# Antibody substitutions against a Salinivibrio isomerase

A proline, set where a loop turns into a short helix, is the landmark of this site on 5-carboxymethyl-2-hydroxymuconate isomerase from Salinivibrio. The binder is an antibody Fv, numbered sequentially along each chain. All structures and outcomes here are computed predictions, judged at the interface rather than measured.

Target: MPHLVMEYTDALAERVNIDQLVDDLHRAAIATGSFDPEALKSRAVPCGVWRVGAQADRSEFVHVEFRLLAGRSAQQKEAISDALTAPLREHAGHVSSLTVEVRDMDTNSYRKWVGDKQAM

Starting heavy and light chains: VH: EVQLVESGAEVKKPGSSVKVSCMASGGTLRINVFSWVRQAPGQGLEWMGGIFENYRIINYAQKFQGRVTITADASTSTVYMELSSLRSEDTAVYYCARLQFFEDDGIFHHYMGVWGQGTTVTVSS VL: QSALTQPASLSGSPGQSITISCSGSSSIFGDYSYLSWYQQHPGKAPKLIIYDASKRASGVSDRLSGSKSGTTASLTISGLQAEDEADYYCSSTLSLLSTVFGGGTKLTVL

In silico complex, binder last:
């Protein structure tokens, strides 16, 4: 059920291989062992219009949100945050704002359909 | 019913390298995470490193960083551990182990549920 | 020195109960535990006996039980038998590719 979403100011792609960064984030999350690795869905979303504080220049940011069903301890969520920070700093260490947030999904409203009942 | 079969015993000289193989058989599992664990005579278990074959993620214990290389060949279901610059202190039994993986209450657990028989490596001075 | 502390040796008589301790820091033991116990007879590979601190692996006698409280885990063997004479290791998996073993406990049955 986990979803990894990296939102980034699209100028980042001028210096960073976005595809490789998503791969590295994906693998870093899986290595924590906190969820079924086959269930993780990772993506990057470019921001073409952005603002950073009071500055009107081309200040950049990257924000990663990792969502999973509720029930993990604070320590487990911290381990995920720490694991994701490393590839962010490695790829985009020049960026002034790199942030990671781990969020619980609402178990009561979450729905998943699995379409794999085809013949084996 | 997965089984791990390791390569045969080796006698090596100091300064040389050894490459131990570990072949998995007897089942297909979605998740293939292998560890190498060694045990010197009369000593405890020491984790050396591991590989998540499916995602090609590798990690080594700090003590062995720079001397150990773990690789995998998915076509033969075989994992390898190579230890270089051998010393007499590297005399040990080298085990491969496979992590078994299961879900309980939405939390995944992993442990070394399947072990190879061990490969004795003797480094003679 | 191991990050997980076990007594180096313990002994007991047939029929007794014995408890092997394993302690570590909060960074190794948290609210969430990847703790397991392994049994090793001489000349044999280790065998998983307890996972998730308290759950028995398949085929393991119900004389063996595990528990955890805070930063201390315990393996208890009741009705001690000669076959229980072995080395016992606690282990914590910090991530899929990072494992720590305790120093091991040699259990002798007298």
């Amino acid at each position: 059920m986990p979803h990894l979403v990296m939102e980034y100011t699209d100028a980042l792609a001028e210096r960073v291989n976005i595809d490789q960064l998503v791969d590295d984030l994906h693998r870093a999350a899986i290595a924590t062992g906190s969820f079924d690795p086959e269930a993780l869905k990772s993506r990057a979303v470019p921001c073409g219009v952005w603002r950073v504080g009071a500055q009107a220049d081309r200040s950049e940011f990257v924000h990663v949100e990792f969502r999973l069903l509720a029930g993990r301890s604070a320590q487990q969520k911290e381990a995920i945050s720490d694991a994701l920070t490393a590839p962010l700093r490695e790829h985009a260490g020049h960026v002034s704002s790199l942030t990671v947030e781990v969020r619980d999904m609402d178990t009561n409203s979450y729905r998943k359909w699995v379409g794999d009942k085809q013949a084996m | 019913e997965v089984q791990l079969v390791e390569s045969g015993a080796e006698v090596k000289k100091p300064g040389s390298s050894v490459k131990v193989s570990c072949m998995a058989s007897g089942g297909t599992l979605r998740i293939n995470v292998f560890s190498w664990v060694r045990q010197a005579p009369g000593q405890g278990l020491e984790w050396m490193g591991g590989i998540f074959e499916n995602y090609r993620i590798i990690n080594y214990a700090q003590k062995f960083q720079g001397r150990v290389t773990i690789t995998a060949d998915a076509s033969t279901s075989t994992v390898y551990m190579e230890l270089s610059s051998l010393r007499s202190e590297d005399t040990a039994v080298y085990y491969c182990a496979r992590l078994q993986f299961f879900e309980d209450d939405g939390i995944f657990h992993h442990y070394m549920g399947v072990w190879g028989q061990g490969t004795t490596v003797t480094v003679s001075s | 020195q191991s990050a997980l502390t076990q007594p180096a040796s313990l002994s007991g008589s047939p029929g007794q109960s014995i408890t092997i301790s394993c302690s570590g820091s909060s960074s190794i033991f948290g609210d969430y535990s990847y703790l397991s116990w392994y049994q090793q007879h001489p000349g044999k590979a280790p065998k998983l006996i307890i996972y998730d601190a308290s759950k028995r692996a398949s085929g393991v006698s119900d004389r063996l039980s595990g528990s955890k409280s805070g930063t201390t885990a315990s393996l208890t063997i009741s009705g001690l038998q000669a076959e229980d004479e072995a080395d016992y290791y606690c282990s914590s998996t910090l991530s899929l590719l990072s494992t720590v073993f305790g120093g091991g406990t040699k259990l002798t049955v007298l």

The proline is target P37. Together with target I30, it forms a nonpolar patch flanked by the acidic D36 and E38. Heavy CDR-H2 initially covers this patch, while CDR-H3 and the light chain reach the target's G33–D36 loop and R72–Q76 stretch. Each round modifies the incumbent, the best design so far.

## 1. Heavy F108R, light T93M

For heavy F108R with light T93M, the model expects binding to rise. In CDR-H3, arginine retains phenylalanine's packing on target F35 and D36, adding a salt bridge to D36 and a backbone hydrogen bond with target S34. Heavy I107 and H110 also gain packing, although heavy I31 leaves target P37. Light 93 makes no steady contact either way, so charge pairing is the likelier explanation. Both substitutions are carried forward.

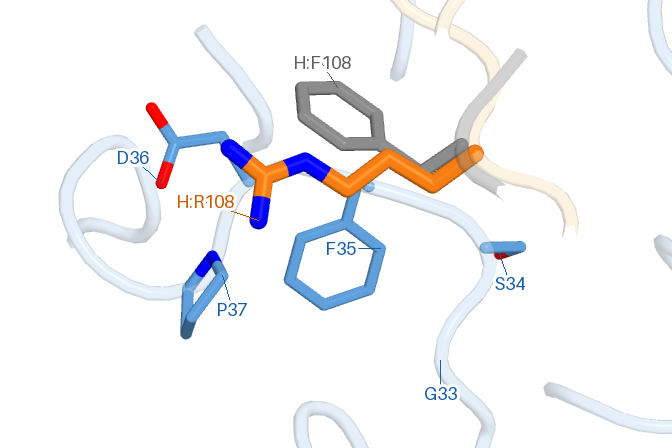
Heavy F108R beside target S34, F35 and D36, with the old side chain gray, the new one orange and the target blue. The close-ups each come from a single predicted structure, whose polar contacts are dashed; the discussion ignores those that don't recur across predictions.

## 2. Heavy R108K, light G30L, D31G, L96I

Versus the incumbent, the variant with heavy R108K and light G30L, D31G and L96I is predicted to bind far worse. It has no reliable pose. Lysine keeps the charge but lacks arginine's broad guanidinium group. Light G30 and L96 hydrogen-bond through their backbones to target Q75 and A31, respectively, and a bulkier or β-branched replacement could disturb either bond.

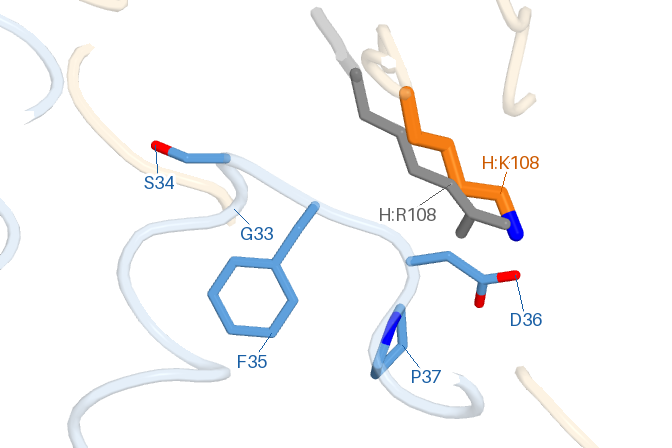
Heavy R108K near target S34, F35 and D36.

## 3. Heavy F34Y, H109K, light S95T

Once heavy F34Y and H109K and light S95T are introduced, the modelled interaction weakens. Light 95 still packs against target T32, heavy 34 stays out of contact, and heavy 109 gives up a marginal touch on target Q76. The clearest loss is indirect: heavy R108 no longer forms its backbone bond with target S34, suggesting a shift in CDR-H3.

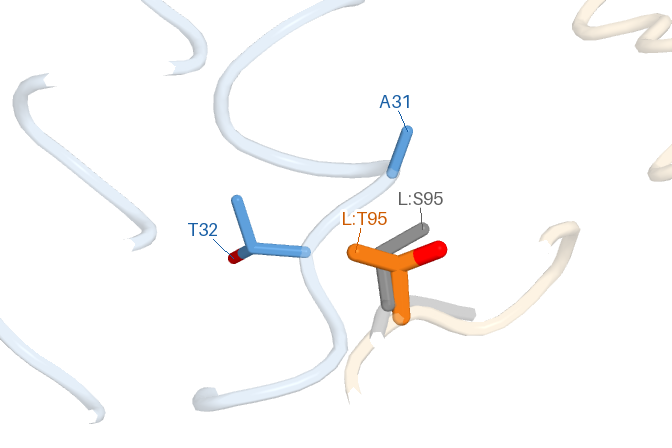
Light S95T near target A31 and T32.

## 4. Light Y32H, A53V

Swap in light Y32H and A53V, and the design ends up a weaker predicted binder. The incumbent's tyrosine in CDR-L1 rests on target Q76, whereas light A53 in CDR-L2 has no steady partner. Histidine offers a smaller, more polar ring, but the variant's placement is uncertain and the loss cannot be assigned to either position.

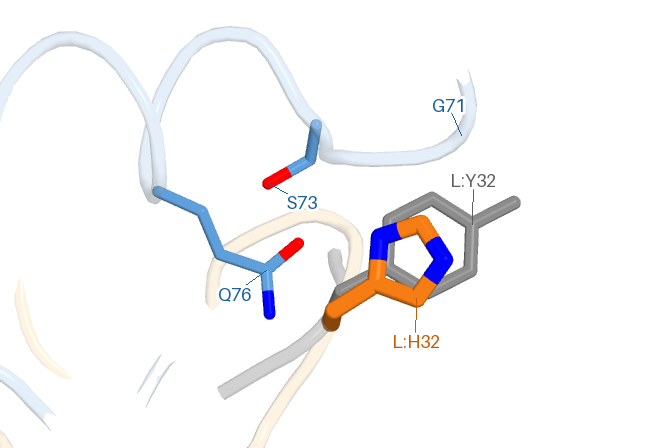
Light Y32H near target G71, S73 and Q76.

## 5. Heavy Y55H, I107E, light D31T, S95M

For heavy Y55H and I107E with light D31T and S95M, the model expects binding to fall sharply. No dependable pose emerges. Heavy Y55 covers target I30 and P37 while hydrogen-bonding to E38, a span histidine may be too short to match. Glutamate also puts a charge where heavy I107 packs on target G71 and R72.

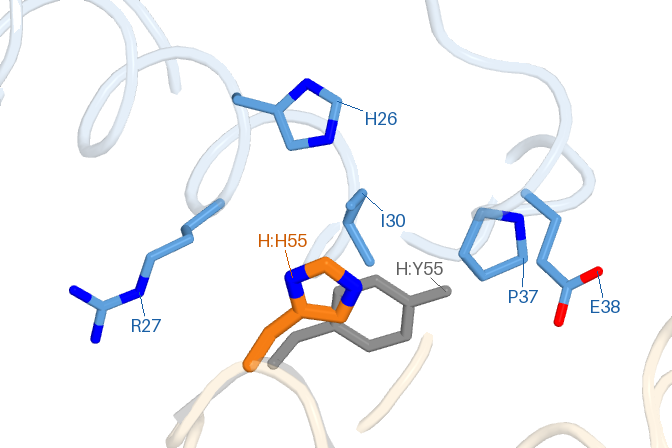
Heavy Y55H near target I30, P37 and E38.

## 6. Heavy F52L, light S26G, S95T, L96W

Versus the incumbent, heavy F52L combined with light S26G, S95T and L96W is expected to bind worse. The model cannot place the variant securely. Leucine removes the flat ring that heavy F52 lays on target I30 and P37, and tryptophan may crowd the spot where light L96 meets target A31 and G33. Light S26 only grazes target Q75.

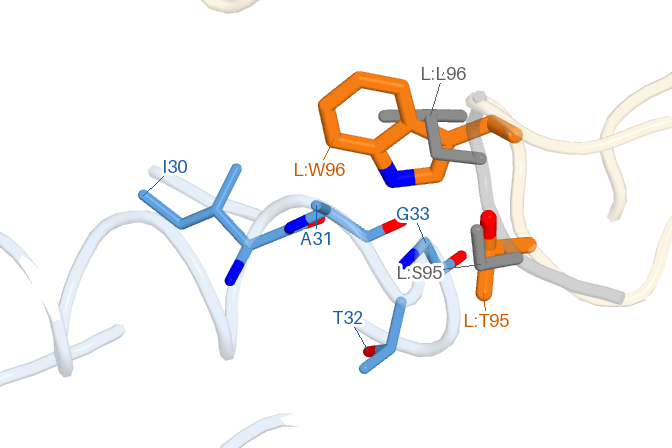
Light L96W and S95T, overlaid on the earlier design's pose, near target A31, T32 and G33.

## 7. Heavy R108Y, light D31N

Once heavy R108Y and light D31N are introduced, the predicted interaction weakens. Tyrosine restores a ring at heavy 108 but cannot form the salt bridge to target D36. Light D31 only brushes target Q75 in this incumbent, making the lost charge pair the more plausible cause, though the variant's pose is too uncertain to confirm it.

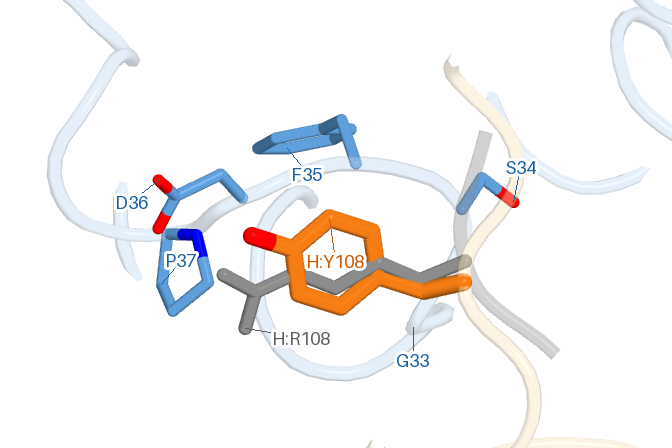
Heavy R108Y near target S34, F35 and D36.

## 8. Heavy F52K, G106P, I107V

Swap in heavy F52K, G106P and I107V, and the design becomes a much weaker predicted binder. Its docking is unresolved. Lysine brings a charge to the nonpolar patch at target I30 and P37. Proline restricts the CDR-H3 backbone where heavy G106 hydrogen-bonds to target R72, and valine shortens the side chain packed against target G71 and R72.

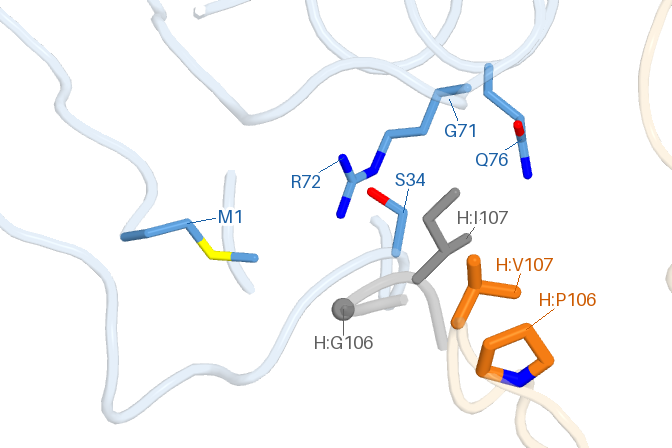
Heavy I107V and G106P, overlaid on the earlier design's pose, near target G71 and R72.

## 9. Heavy Y55F, G106D

For heavy Y55F with G106D, the model expects binding to drop steeply. Phenylalanine keeps the ring but lacks the hydroxyl suited to bonding with target E38. Aspartate might seem a match for target R72, yet the existing contact uses the glycine's backbone, whose flexibility may matter more than charge. Without a trustworthy pose, both explanations remain open.

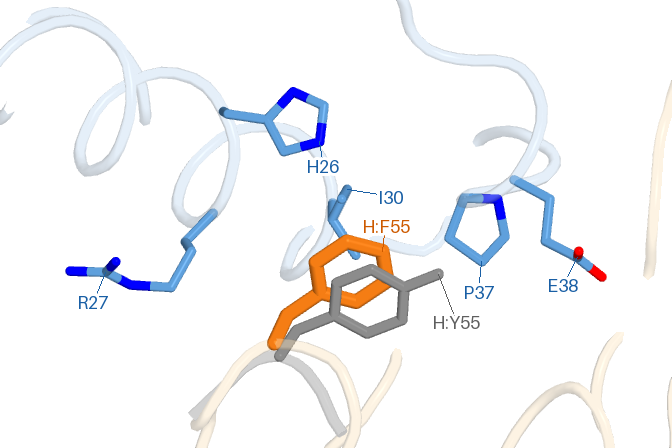
Heavy Y55F near target I30, P37 and E38.

## 10. Heavy Y55D, I107A, H109V, H110A

Versus the incumbent, the variant with heavy Y55D, I107A, H109V and H110A is predicted to bind much worse. The complex is poorly defined. Aspartate removes the ring over target I30 and P37 and could repel target E38. The alanines strip away heavy I107's bulk and the side chain with which heavy H110 hydrogen-bonds to the backbone of target G33.

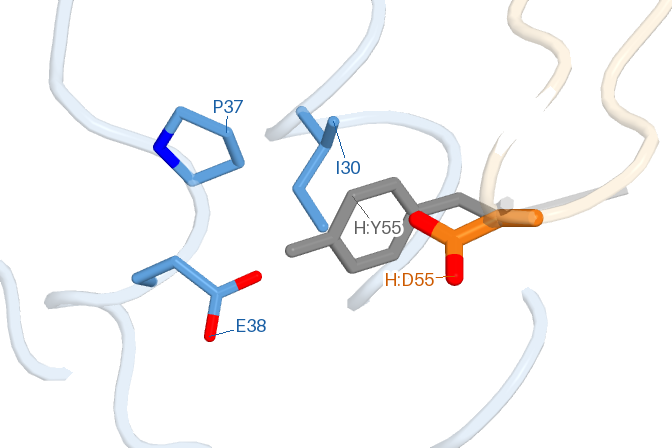
Heavy Y55D, overlaid on the earlier design's pose, near target I30, P37 and E38.

## 11. Heavy Y55K, G106R, light Y34F

Once heavy Y55K and G106R and light Y34F are introduced, the computed interaction weakens greatly. No clear binding mode remains. Lysine could pair with target E38 but is a poor substitute for a ring over I30 and P37. Arginine costs heavy 106 its flexibility and brings a like charge near target R72. Light Y34 has only glancing contacts to lose.

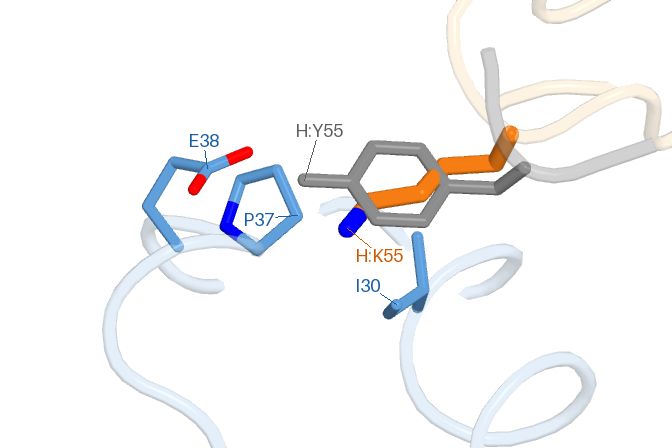
Heavy Y55K, overlaid on the earlier design's pose, near target I30, P37 and E38.

## 12. Heavy I57L, D105G, light Y32H

Swap in heavy I57L and D105G with light Y32H, and the design ends up a far stronger predicted binder. The contacts do not explain the gain: heavy 57 still packs on target R27, I30 and A31, light 32 stays on target Q76, and heavy 105 has no steady partner. Leucine may fit the helix better, or glycine may relax CDR-H3. Light Y32H also features in the weaker round 4 variant, so its own effect is unclear. All three are carried forward.

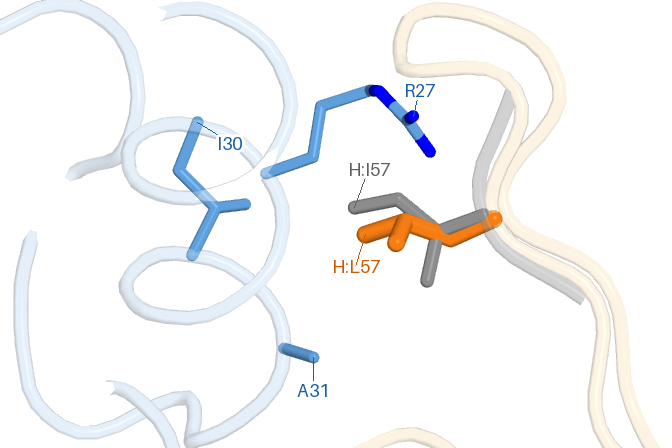
Heavy I57L near target R27, I30 and A31.

## 13. Heavy L57Q, R108N, light S95T, L96F

For heavy L57Q and R108N with light S95T and L96F, the model expects a large fall in binding. The resulting pose is unreliable. Glutamine puts a polar amide against target I30 and A31, asparagine forfeits the salt bridge to target D36, and phenylalanine may fit poorly against target A31 and G33.

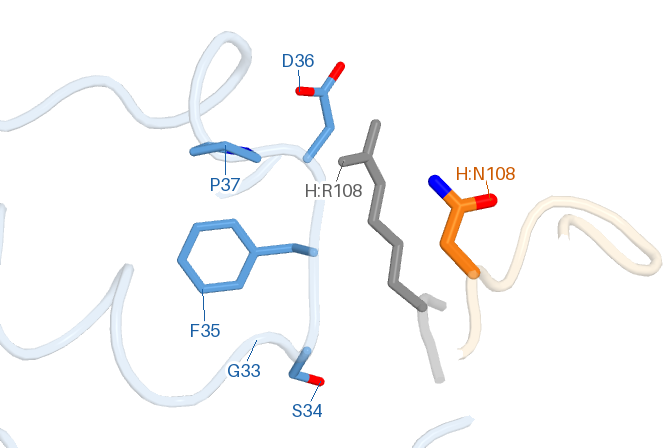
Heavy R108N, overlaid on the earlier design's pose, near target S34, F35 and D36.

## 14. Heavy H109K, H110N, light Y34D, S95T

Versus the incumbent, heavy H109K and H110N together with light Y34D and S95T are predicted to bind better. Asparagine preserves the hydrogen bond from heavy 110 to the backbone of target G33 but drops the packing, suggesting that the ring is dispensable. The other positions touch the target faintly or not steadily, leaving the gain unexplained. Heavy H109K and light S95T also occur in the weaker round 3 variant, so context probably matters. All four are retained.

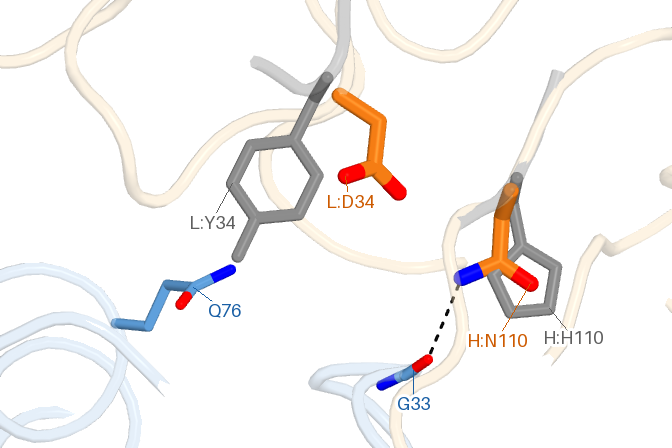
Heavy H110N and light Y34D near target G33 and Q76.

## 15. Heavy Y55I, I107Q, light D31N

Once heavy Y55I and I107Q and light D31N are introduced, the predicted interaction weakens markedly. The model settles on no firm arrangement. Isoleucine offers neither a ring for target P37 nor a hydrogen bond for target E38, and glutamine makes the packing residue at heavy 107 polar. Light D31 now packs on and backbone-bonds to target Q75, so its replacement may contribute.

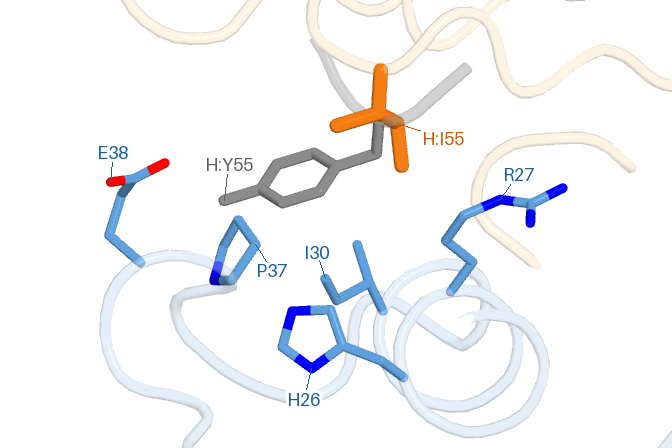
Heavy Y55I, overlaid on the earlier design's pose, near target I30, P37 and E38.

## 16. Heavy Y55H, G106N, I107V, R108T

Swap in heavy Y55H, G106N, I107V and R108T, and the design ends up a far weaker predicted binder. Histidine keeps target I30 but loses R27, P37 and E38, while valine loses target G71. Threonine retains the backbone bond with target S34 but trades the D36 salt bridge for a hydrogen bond to that residue's backbone.

Asparagine adds contacts with target L69, A70 and T107, and light D31 gains a bond to target Q76. Heavy R30 pairs with target D36, but heavy E103 brings a like charge close to it. The new contacts apparently cannot make up for those lost.

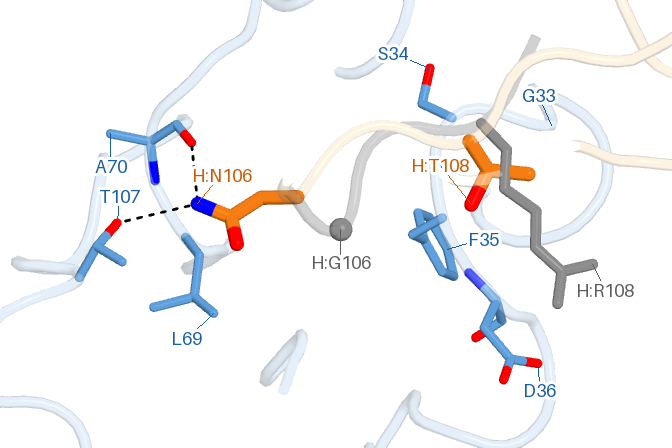
Heavy R108T and G106N near target S34, F35, D36, L69, A70 and T107.

## 17. Heavy F34Y, R56D, light F29M

For heavy F34Y and R56D with light F29M, the model expects binding to hold roughly steady. Heavy R56 forms a salt bridge with target D23 but lies near the like-charged R27. Aspartate gives up both and only skims R27, so the effects may cancel. Heavy 34 and light 29 remain out of steady contact, while light D31 gains target S73 and light H32 loses target Q75. The incumbent stays.

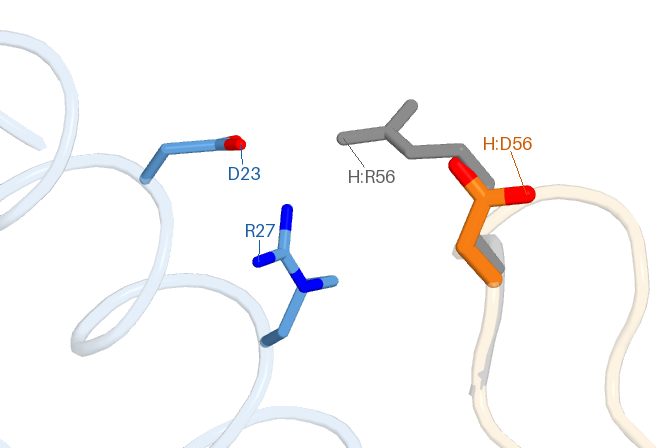
Heavy R56D near target D23 and R27.

## The final design and what the target wants

The best design is that of round 14, predicted to bind far better than the start. It carries heavy I57L, D105G, F108R, H109K and H110N, and light Y32H, Y34D, T93M and S95T.

Final heavy and light chains: VH: EVQLVESGAEVKKPGSSVKVSCMASGGTLRINVFSWVRQAPGQGLEWMGGIFENYRLINYAQKFQGRVTITADASTSTVYMELSSLRSEDTAVYYCARLQFFEDGGIRKNYMGVWGQGTTVTVSS VL: QSALTQPASLSGSPGQSITISCSGSSSIFGDHSDLSWYQQHPGKAPKLIIYDASKRASGVSDRLSGSKSGTTASLTISGLQAEDEADYYCSSMLTLLSTVFGGGTKLTVL

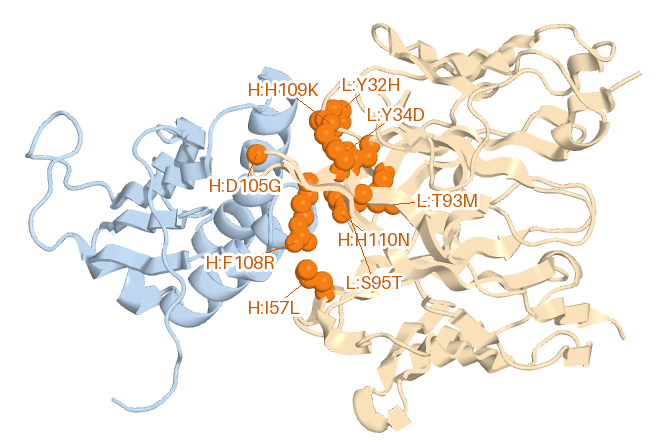
The final complex, with the target pale blue, the binder pale orange and side chains that differ from the start as orange spheres.

Because substitutions are always tested in groups, preferences at single positions are inferences. The predictions favor aromatic cover for target I30 and P37: phenylalanine at heavy 52 and tyrosine at heavy 55, which also bonds to target E38. Beside them, a nonpolar leucine at heavy 57 suits target R27 and A31.

In CDR-H3, they favor glycine at heavy 106 and isoleucine at 107 against target G71 and R72, arginine at 108 to pair with target D36, and a hydrogen-bond donor at 110 for the backbone of target G33. On the light chain, they favor keeping L96 against target A31 and G33, and D31 beside target Q75.

The changes to avoid, by these predictions, are removing the rings or adding charge over the nonpolar patch, replacing the glycine at heavy 106, shrinking or polarizing heavy 107, giving up the arginine at heavy 108, and crowding light 96.